# A nanobody against a Nocardia ankyrin repeat protein

The target is an ankyrin repeat domain-containing protein from Nocardia, possibly a single domain of it: MAVVRGDADEVRRAHEAGVDLASVTTPAEWPPLCAAAYSGSPECVQLLLRAGARVDVRMGPQAGSSGGKTPRELAAMHVTDGTAEILRLLAQ

The starting nanobody, numbered sequentially along its chain, is: EVQLVESGGGLVQTGDSLRLSCAASGSIFPINVMAWFRQAPGKQRELVARVNSELITYYADFAKVRFTISRDTAKQTVYLQMSSLRPEDTAVYYCAVAILDSLYWGQGTQVTVSS

The two are predicted to dock like this:
Amino acid sequence: MAVVRGDADEVRRAHEAGVDLASVTTPAEWPPLCAAAYSGSPECVQLLLRAGARVDVRMGPQAGSSGGKTPRELAAMHVTDGTAEILRLLAQ
Amino acid sequence: EVQLVESGGGLVQTGDSLRLSCAASGSIFPINVMAWFRQAPGKQRELVARVNSELITYYADFAKVRFTISRDTAKQTVYLQMSSLRPEDTAVYYCAVAILDSLYWGQGTQVTVSS
Repeated sequence: MAVVRGDADEVRRAHEAGVDLASVTTPAEWPPLCAAAYSGSPECVQLLLRAGARVDVRMGPQAGSSGGKTPRELAAMHVTDGTAEILRLLAQ
Repeated sequence: EVQLVESGGGLVQTGDSLRLSCAASGSIFPINVMAWFRQAPGKQRELVARVNSELITYYADFAKVRFTISRDTAKQTVYLQMSSLRPEDTAVYYCAVAILDSLYWGQGTQVTVSS
């Protein structure tokens, strides 16, 4: 949930508590890295990458028009102040 | 190859209006988002406004009242109508477009608002 909102403090606390951020799935079937890239939080993206999230993860086919999209594609769909940095972080 | 051509900047006085234009060319893929950013000396580049392919807009708080973004899909051109300009609006204004998984930038156009 915090990843969907882009709340870096909440995400950091979960990581410190031992939550496997890379494998957590949101209720809307958004892989965490996809949700962070769309929400426009470079901090959340960075935390998830440090936790082992894969950049090549894709939205599930049940996500409608977002189905199959990568974190980079989602970041480009929702341009924010953080988008340029997010795209740089995801260029690995 | 994607190219962005910005125009419309210049030196104006407080209270004046100005219209920026940015024409995108060279993309064989649909442009998802067209946006304006600005960067004042010594500050970070910040989003001013964006408009997507469904013509849904978003404005930064400082721009909501005084600026209007619009998009001509046939010409792949984005506009920023700026009114009631203030010295604080002095910046280089950059056009940006999002295509597929990438963000492309124009070279920037200077807007200078004198008191």

All structures and effects described here are computed predictions, and none has been confirmed by experiment.

## The CDR1 and CDR3 loops

Trial 1 makes the substitution p.Phe29Asp in the binder's CDR1, where the phenylalanine has no consistent contact with the target. This is predicted to weaken binding sharply, and the variant has no reliable binding pose. The contacts don't explain the loss, though the ring may help hold the loop in shape. The starting design remains the template, meaning the best design so far and the one on which the next trial is built.

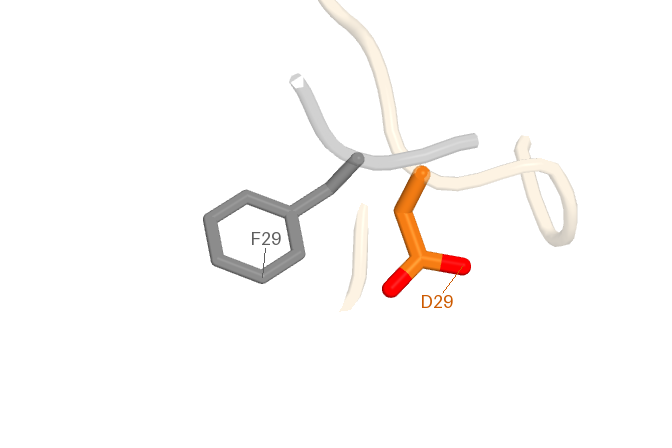
Close-up of p.Phe29Asp laid onto the template's pose, with the old side chain gray and the new one orange; target residues would be blue, but none is near enough to draw. Only one of the repeated predictions is pictured each time, with dashes for its possible hydrogen bonds; a bond that most other predictions lack is treated as absent in the text.

Trial 2 combines p.Val33Trp in CDR1 with p.Ser102Trp in CDR3. Val33 rests against the target's Val79, while Ser102 only grazes the target's Arg72, Ala76 and Leu87. This binder should bind far less avidly than the template, and it finds no convincing placement. Two bulky indoles may be more than the interface can accommodate, but this trial cannot divide the blame between them.

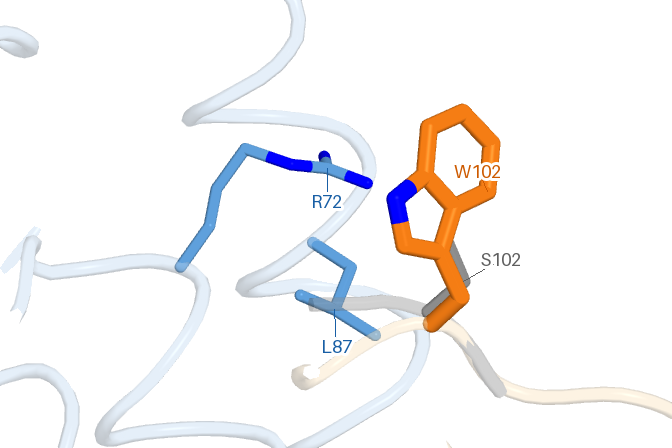
The p.Ser102Trp substitution laid onto the template's pose, near the target's Arg72 and Leu87.

Trial 3 is p.Leu100His, at a CDR3 position where the leucine brushes the target's Glu73 and Ala76. For this variant, the predicted affinity improves. His100 now packs against Glu73, and the binder's Val33 picks up a contact with the target's Met77. A polar ring that can donate a hydrogen bond is probably a better neighbor for a carboxylate than leucine is. The substitution is carried forward in the new template.

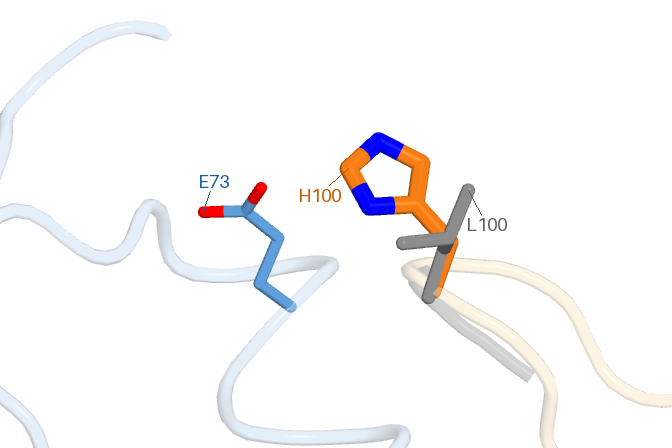
The p.Leu100His substitution beside the target's Glu73.

## Around the target's Val79 and Ala84

Trial 4 pairs p.Arg50Met in CDR2 with p.Leu103Asn in CDR3. Arg50 hydrogen bonds to the target's His78 and to the backbone of its Val79, and also lies against that valine. Leu103 sits on the target's Ala84. In the prediction, this binder falls far short of the template, with no dependable pose. Methionine cannot reproduce the guanidinium's hydrogen bonds, and asparagine puts a polar amide on a nonpolar spot, so either could be responsible.

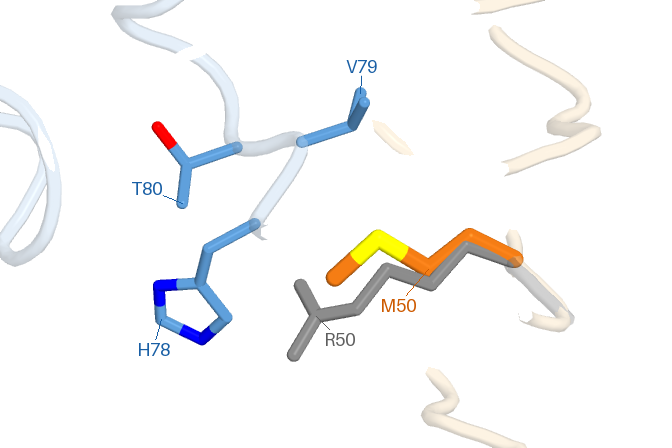
The p.Arg50Met substitution laid onto the template's pose, with the target's His78, Val79 and Thr80.

Trial 5 brings together p.Val33Ala and p.Leu103Phe. The binder's valine touches the target's Met77 and Val79, and its leucine touches Ala84. Honestly, this mutant looks like a big step backward in predicted binding, and its placement is uncertain. Both positions stay hydrophobic, so I suspect shape: alanine may leave a gap, or the rigid phenyl ring may fit poorly where leucine did.

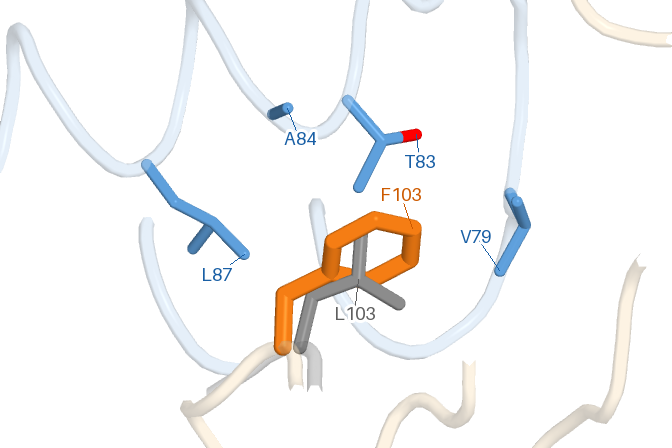
The p.Leu103Phe substitution among the target's Val79, Thr83, Ala84 and Leu87.

Trial 6 takes p.Val33Trp alone, again replacing the valine that meets the target's Met77 and Val79. The thing to know about this substitution is that it greatly weakens the modelled interaction. No credible pose emerges. Tryptophan here is therefore damaging enough on its own, and could account for trial 2 without any contribution from position 102. The likely reason is that a space suited to valine has no room for an indole.

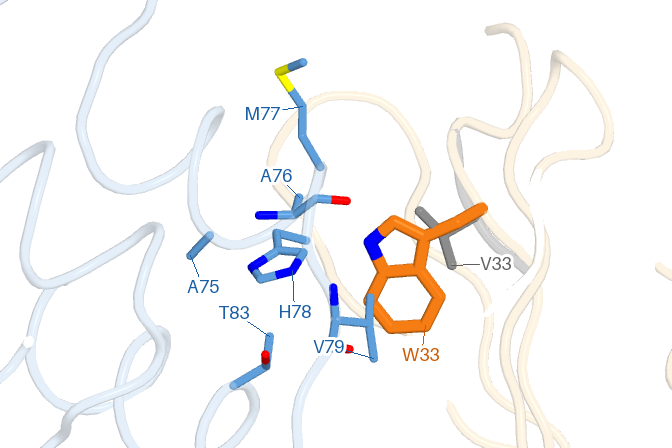
The p.Val33Trp substitution laid onto the template's pose, facing the target's stretch from Ala75 to Val79, along with Thr83.

## CDR3 and the target's Arg72 and Glu73

Trial 7 is p.Asp101Trp. The binder's aspartate forms a salt bridge with the target's Arg72, shares a backbone hydrogen bond with it, and packs against both Arg72 and Glu73. The substitution is predicted to weaken binding severely, leaving no well-defined complex. Tryptophan removes the arginine's charge partner and adds a great deal of bulk, and both changes plausibly hurt.

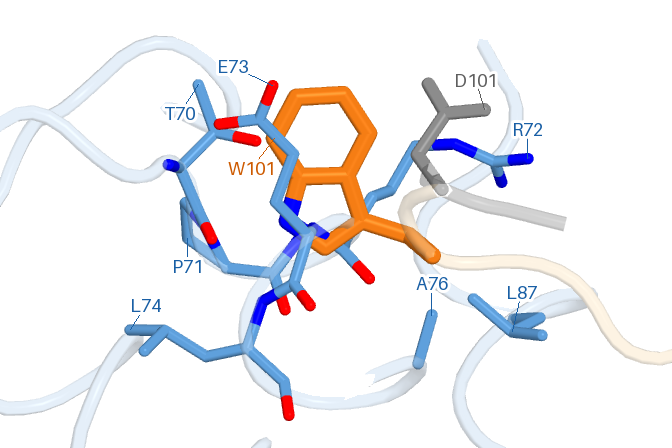
The p.Asp101Trp substitution laid onto the template's pose, with target residues including Arg72, Glu73, Ala76 and Leu87.

Trial 8 changes two neighbors in CDR3, with p.Ser102Ala and p.Leu103Ile. The serine makes only glancing contact with the target's Arg72, Ala76 and Leu87, and the leucine rests on its Ala84. This binder is expected to bind much less avidly than the template, and it does not settle into a trustworthy pose. The contacts offer little explanation for so large an effect from such conservative changes. The loop's shape may depend on the serine hydroxyl, or may tolerate a beta-branched residue poorly at 103.

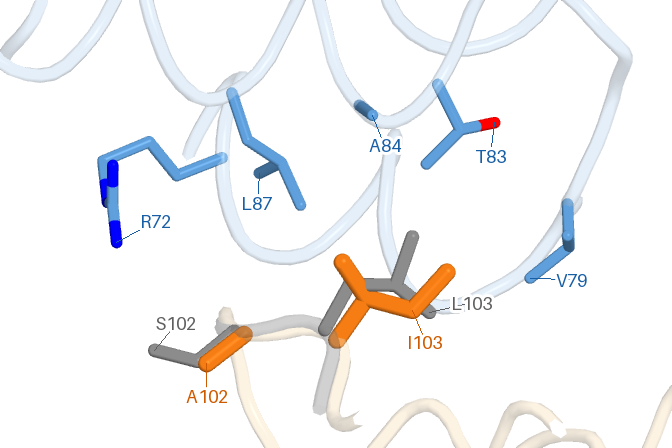
The p.Ser102Ala and p.Leu103Ile substitutions near the target's Arg72, Val79, Thr83, Ala84 and Leu87.

Trial 9 introduces p.His100Asn and p.Asp101Gln. His100 lies against the target's Glu73, and Asp101 holds the salt bridge and backbone hydrogen bond to its Arg72. For this variant, the computed affinity declines steeply and the pose becomes unreliable. Both replacements can hydrogen bond, so polarity alone seems insufficient here. Losing the negative charge opposite Arg72 is my first suspect, although the histidine ring is lost at the same time.

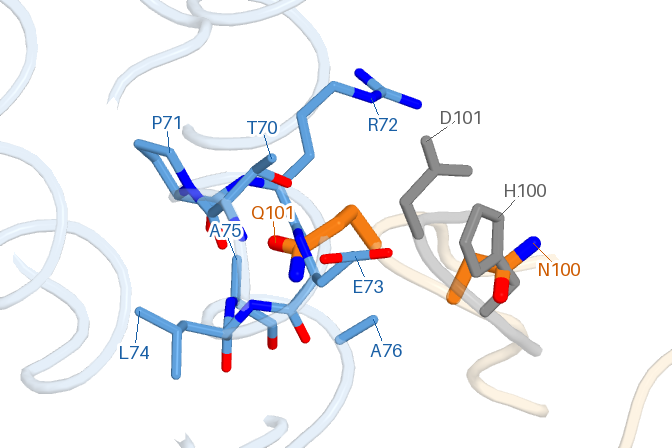
The p.His100Asn and p.Asp101Gln substitutions laid onto the template's pose, alongside the target's residues from Thr70 to Ala76.

## Along the target's helix from Arg72 to Met77

Trial 10 is p.Asn32Phe in CDR1, where the asparagine just reaches the target's Ala76. The binder carrying it underperforms the template by a wide margin in predicted binding. Phe32 only skims the target's Met77, and the adjacent Val33 loses its own contact with that methionine. The ring seems to disturb its neighbor's packing while gaining little for itself.

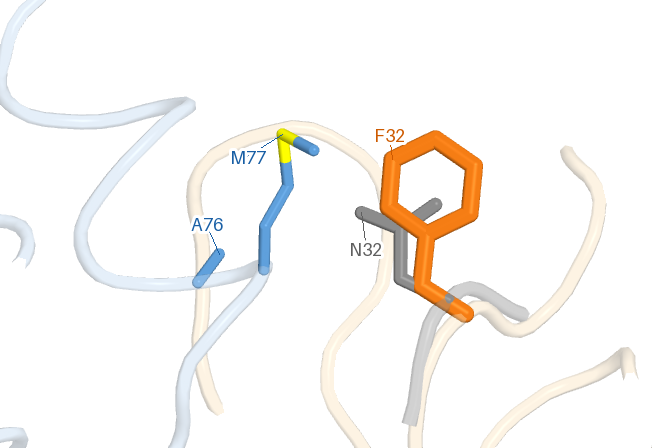
The p.Asn32Phe substitution near the target's Ala76 and Met77.

Trial 11 puts p.Asn32Asp at the same position, replacing the amide that lightly touches the target's Ala76. Going by the prediction, this mutant looks like a major step backward, with no secure placement. Aspartate is almost the same shape as asparagine, which points to the charge or the lost hydrogen bond donor. A carboxylate may be unwelcome beside the target's nonpolar Ala76 and Met77, with Glu73 a helical turn away.

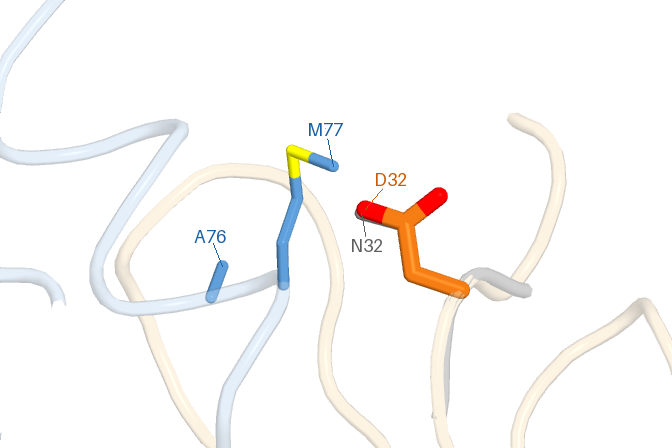
The p.Asn32Asp substitution laid onto the template's pose, near the target's Ala76 and Met77.

Trial 12 is p.Asp101Pro, at the CDR3 residue that pairs with the target's Arg72 and touches its Glu73. The point to take from this substitution is that it drastically weakens the computed interaction, and no clear pose survives. Proline has no charge and no backbone NH, and it restricts the loop's geometry. Every replacement tried at 101 removes the carboxylate, so the missing salt bridge is the simplest common explanation.

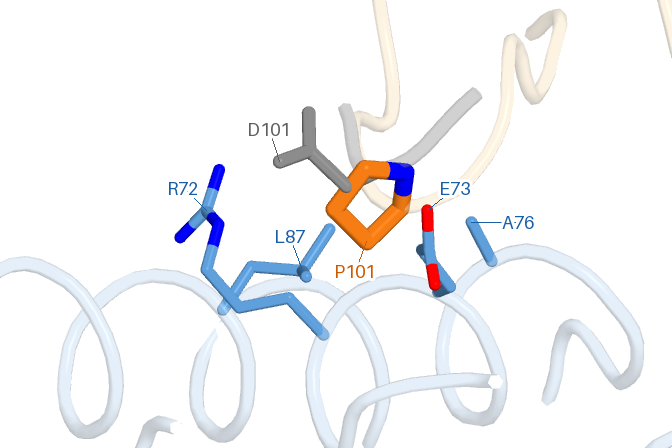
The p.Asp101Pro substitution laid onto the template's pose, with the target's Arg72, Glu73, Ala76 and Leu87.

## The target's segment from Ala76 to Val79

Trial 13 combines p.Asn32Val with p.Arg50Leu. The binder's Asn32 is in marginal contact with the target's Ala76, whereas Arg50 hydrogen bonds to His78 and the Val79 backbone and packs on Val79. Together the substitutions are predicted to weaken binding greatly, and the complex is poorly defined. Leucine cannot supply those hydrogen bonds, which is a likely cause, but position 32 is also sensitive and may contribute.

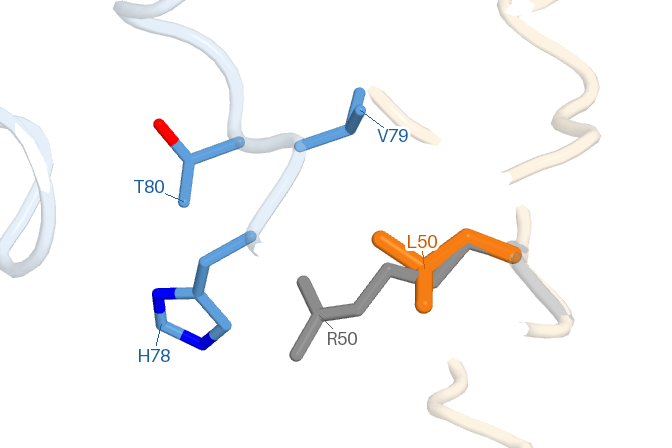
The p.Arg50Leu substitution laid onto the template's pose, with the target's His78, Val79 and Thr80.

Trial 14 makes p.Ile28Asp in CDR1 and p.Ala98Thr in CDR3. Ile28 has no lasting contact with the target, and Ala98 sits against the target's Ala76. This binder should bind more avidly than the template. Thr98 keeps the packing and adds a hydrogen bond to the backbone of Ala76, while Asp28 still makes no steady contact. Threonine offers a hydroxyl at little cost in size, so it is the more obvious source of the gain, but neither substitution is tested alone. Both join His100 in the new template.

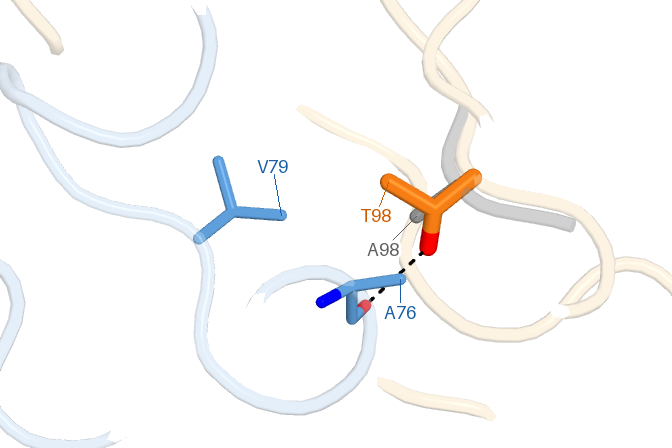
The p.Ala98Thr substitution beside the target's Ala76 and Val79.

Trial 15 is p.Arg50Gln on its own, replacing the CDR2 arginine that bonds to the target's His78 and Val79 backbone. For this variant, the predicted affinity drops a long way, and no pose is convincing. Glutamine can donate hydrogen bonds, but it is shorter and neutral. The site probably needs arginine's reach and its broad guanidinium group.

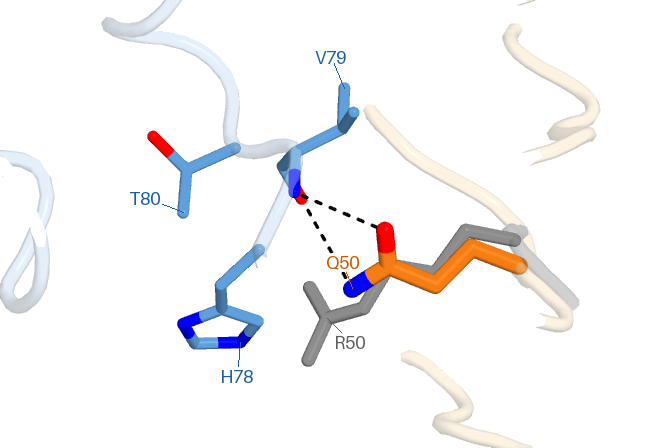
The p.Arg50Gln substitution near the target's His78, Val79 and Thr80.

Trial 16 pairs p.Thr98Val with p.Leu103Phe. Thr98 touches the target's Ala76 and hydrogen bonds to its backbone, and Leu103 contacts its Ala84. As modelled, this binder does far worse than the template and lacks a reliable pose. Valine keeps threonine's shape without the hydroxyl, so it is tempting to blame the lost hydrogen bond. However, earlier templates manage with alanine there, and Phe103 also appears in the much poorer variant of trial 5, so the ring is at least as suspect.

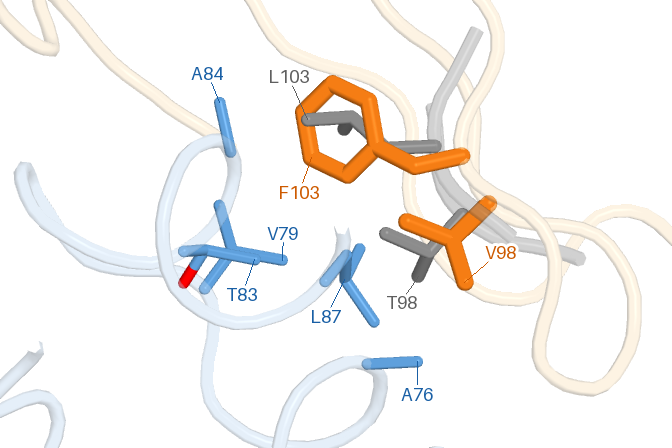
The p.Thr98Val and p.Leu103Phe substitutions with the target's Ala76, Val79, Thr83, Ala84 and Leu87.

Trial 17 isolates p.Arg50Leu, at the residue that both packs against the target's Val79 and hydrogen bonds to its loop. Frankly, this mutant looks like a large setback for predicted binding, again without a dependable placement. Leucine at 50 could thus explain trial 13 by itself. Since methionine, glutamine and leucine all appear only in much poorer variants, I infer that neither nonpolar packing nor a shorter polar group can stand in for arginine.

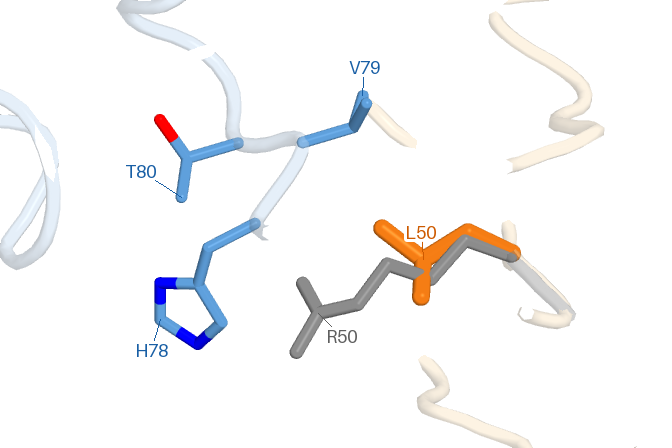
The lone p.Arg50Leu substitution laid onto the template's pose, opposite the target's His78, Val79 and Thr80.

Trial 18 combines p.Asn32Trp and p.His100Gln. In the current template, Asn32 grazes the target's Ala76 and Met77, and His100 both packs against and hydrogen bonds to its Glu73. What matters about this pair is that it leaves the predicted strength of the interaction about the same. Trp32 spreads across the target's Lys69, Glu73, Ala76 and Met77, but Gln100 keeps only faint contact with Glu73 and Ala76, and the binder's Phe37 loses touch with the target's Thr80. The gains and losses may simply cancel. The result also suggests that bulk alone is not the trouble with phenylalanine at 32. The template is unchanged.

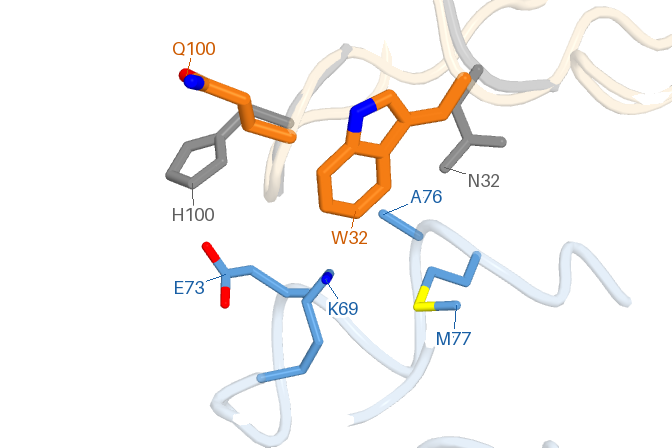
The p.Asn32Trp and p.His100Gln substitutions with the target's Lys69, Glu73, Ala76 and Met77.

## The whole interface

The best design is the one from trial 14, carrying p.Ile28Asp, p.Ala98Thr and p.Leu100His. It is predicted to bind far better than the starting nanobody, although confidence in its modelled interface is only moderate.

Its sequence is: EVQLVESGGGLVQTGDSLRLSCAASGSDFPINVMAWFRQAPGKQRELVARVNSELITYYADFAKVRFTISRDTAKQTVYLQMSSLRPEDTAVYYCAVTIHDSLYWGQGTQVTVSS

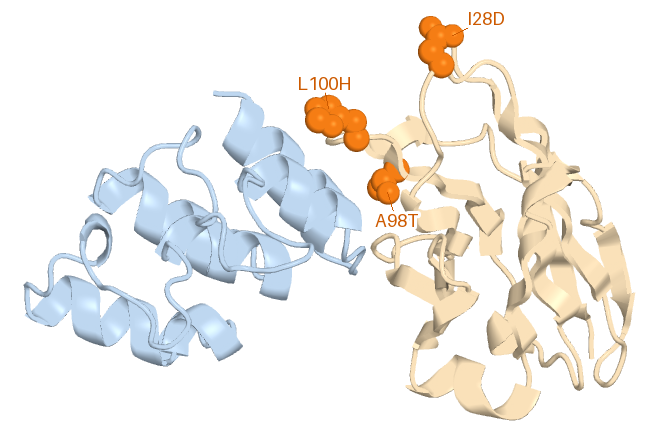
The whole final complex, with the target pale blue, the binder pale orange and the side chains that differ from the start as orange spheres.

Along the target's helix, the predictions favor matched polar groups from CDR3. They call for aspartate at 101 opposite Arg72, and prefer histidine to leucine at 100 opposite Glu73. Threonine at 98 suits the backbone of Ala76, though its benefit is seen only together with Asp28.

At the target's loop, they favor arginine at binder position 50 to hydrogen bond with His78 and the Val79 backbone. Nonpolar side chains surround it: the binder's Val33 meets Met77 and Val79, and the framework's Phe37 and Leu47 cover Val79 and Thr80, with Leu47 also making a backbone hydrogen bond to Asp81. Those two framework residues are never varied. Leucine at 103, against the target's Ala84, is the safest choice, though its replacements are tried only alongside other changes.

The predictions argue against replacing Arg50 or Asp101, putting tryptophan at 33, or putting aspartate or phenylalanine at 32. They also disfavor exchanging Phe29 for aspartate, so a residue with no steady target contact is not necessarily free to change.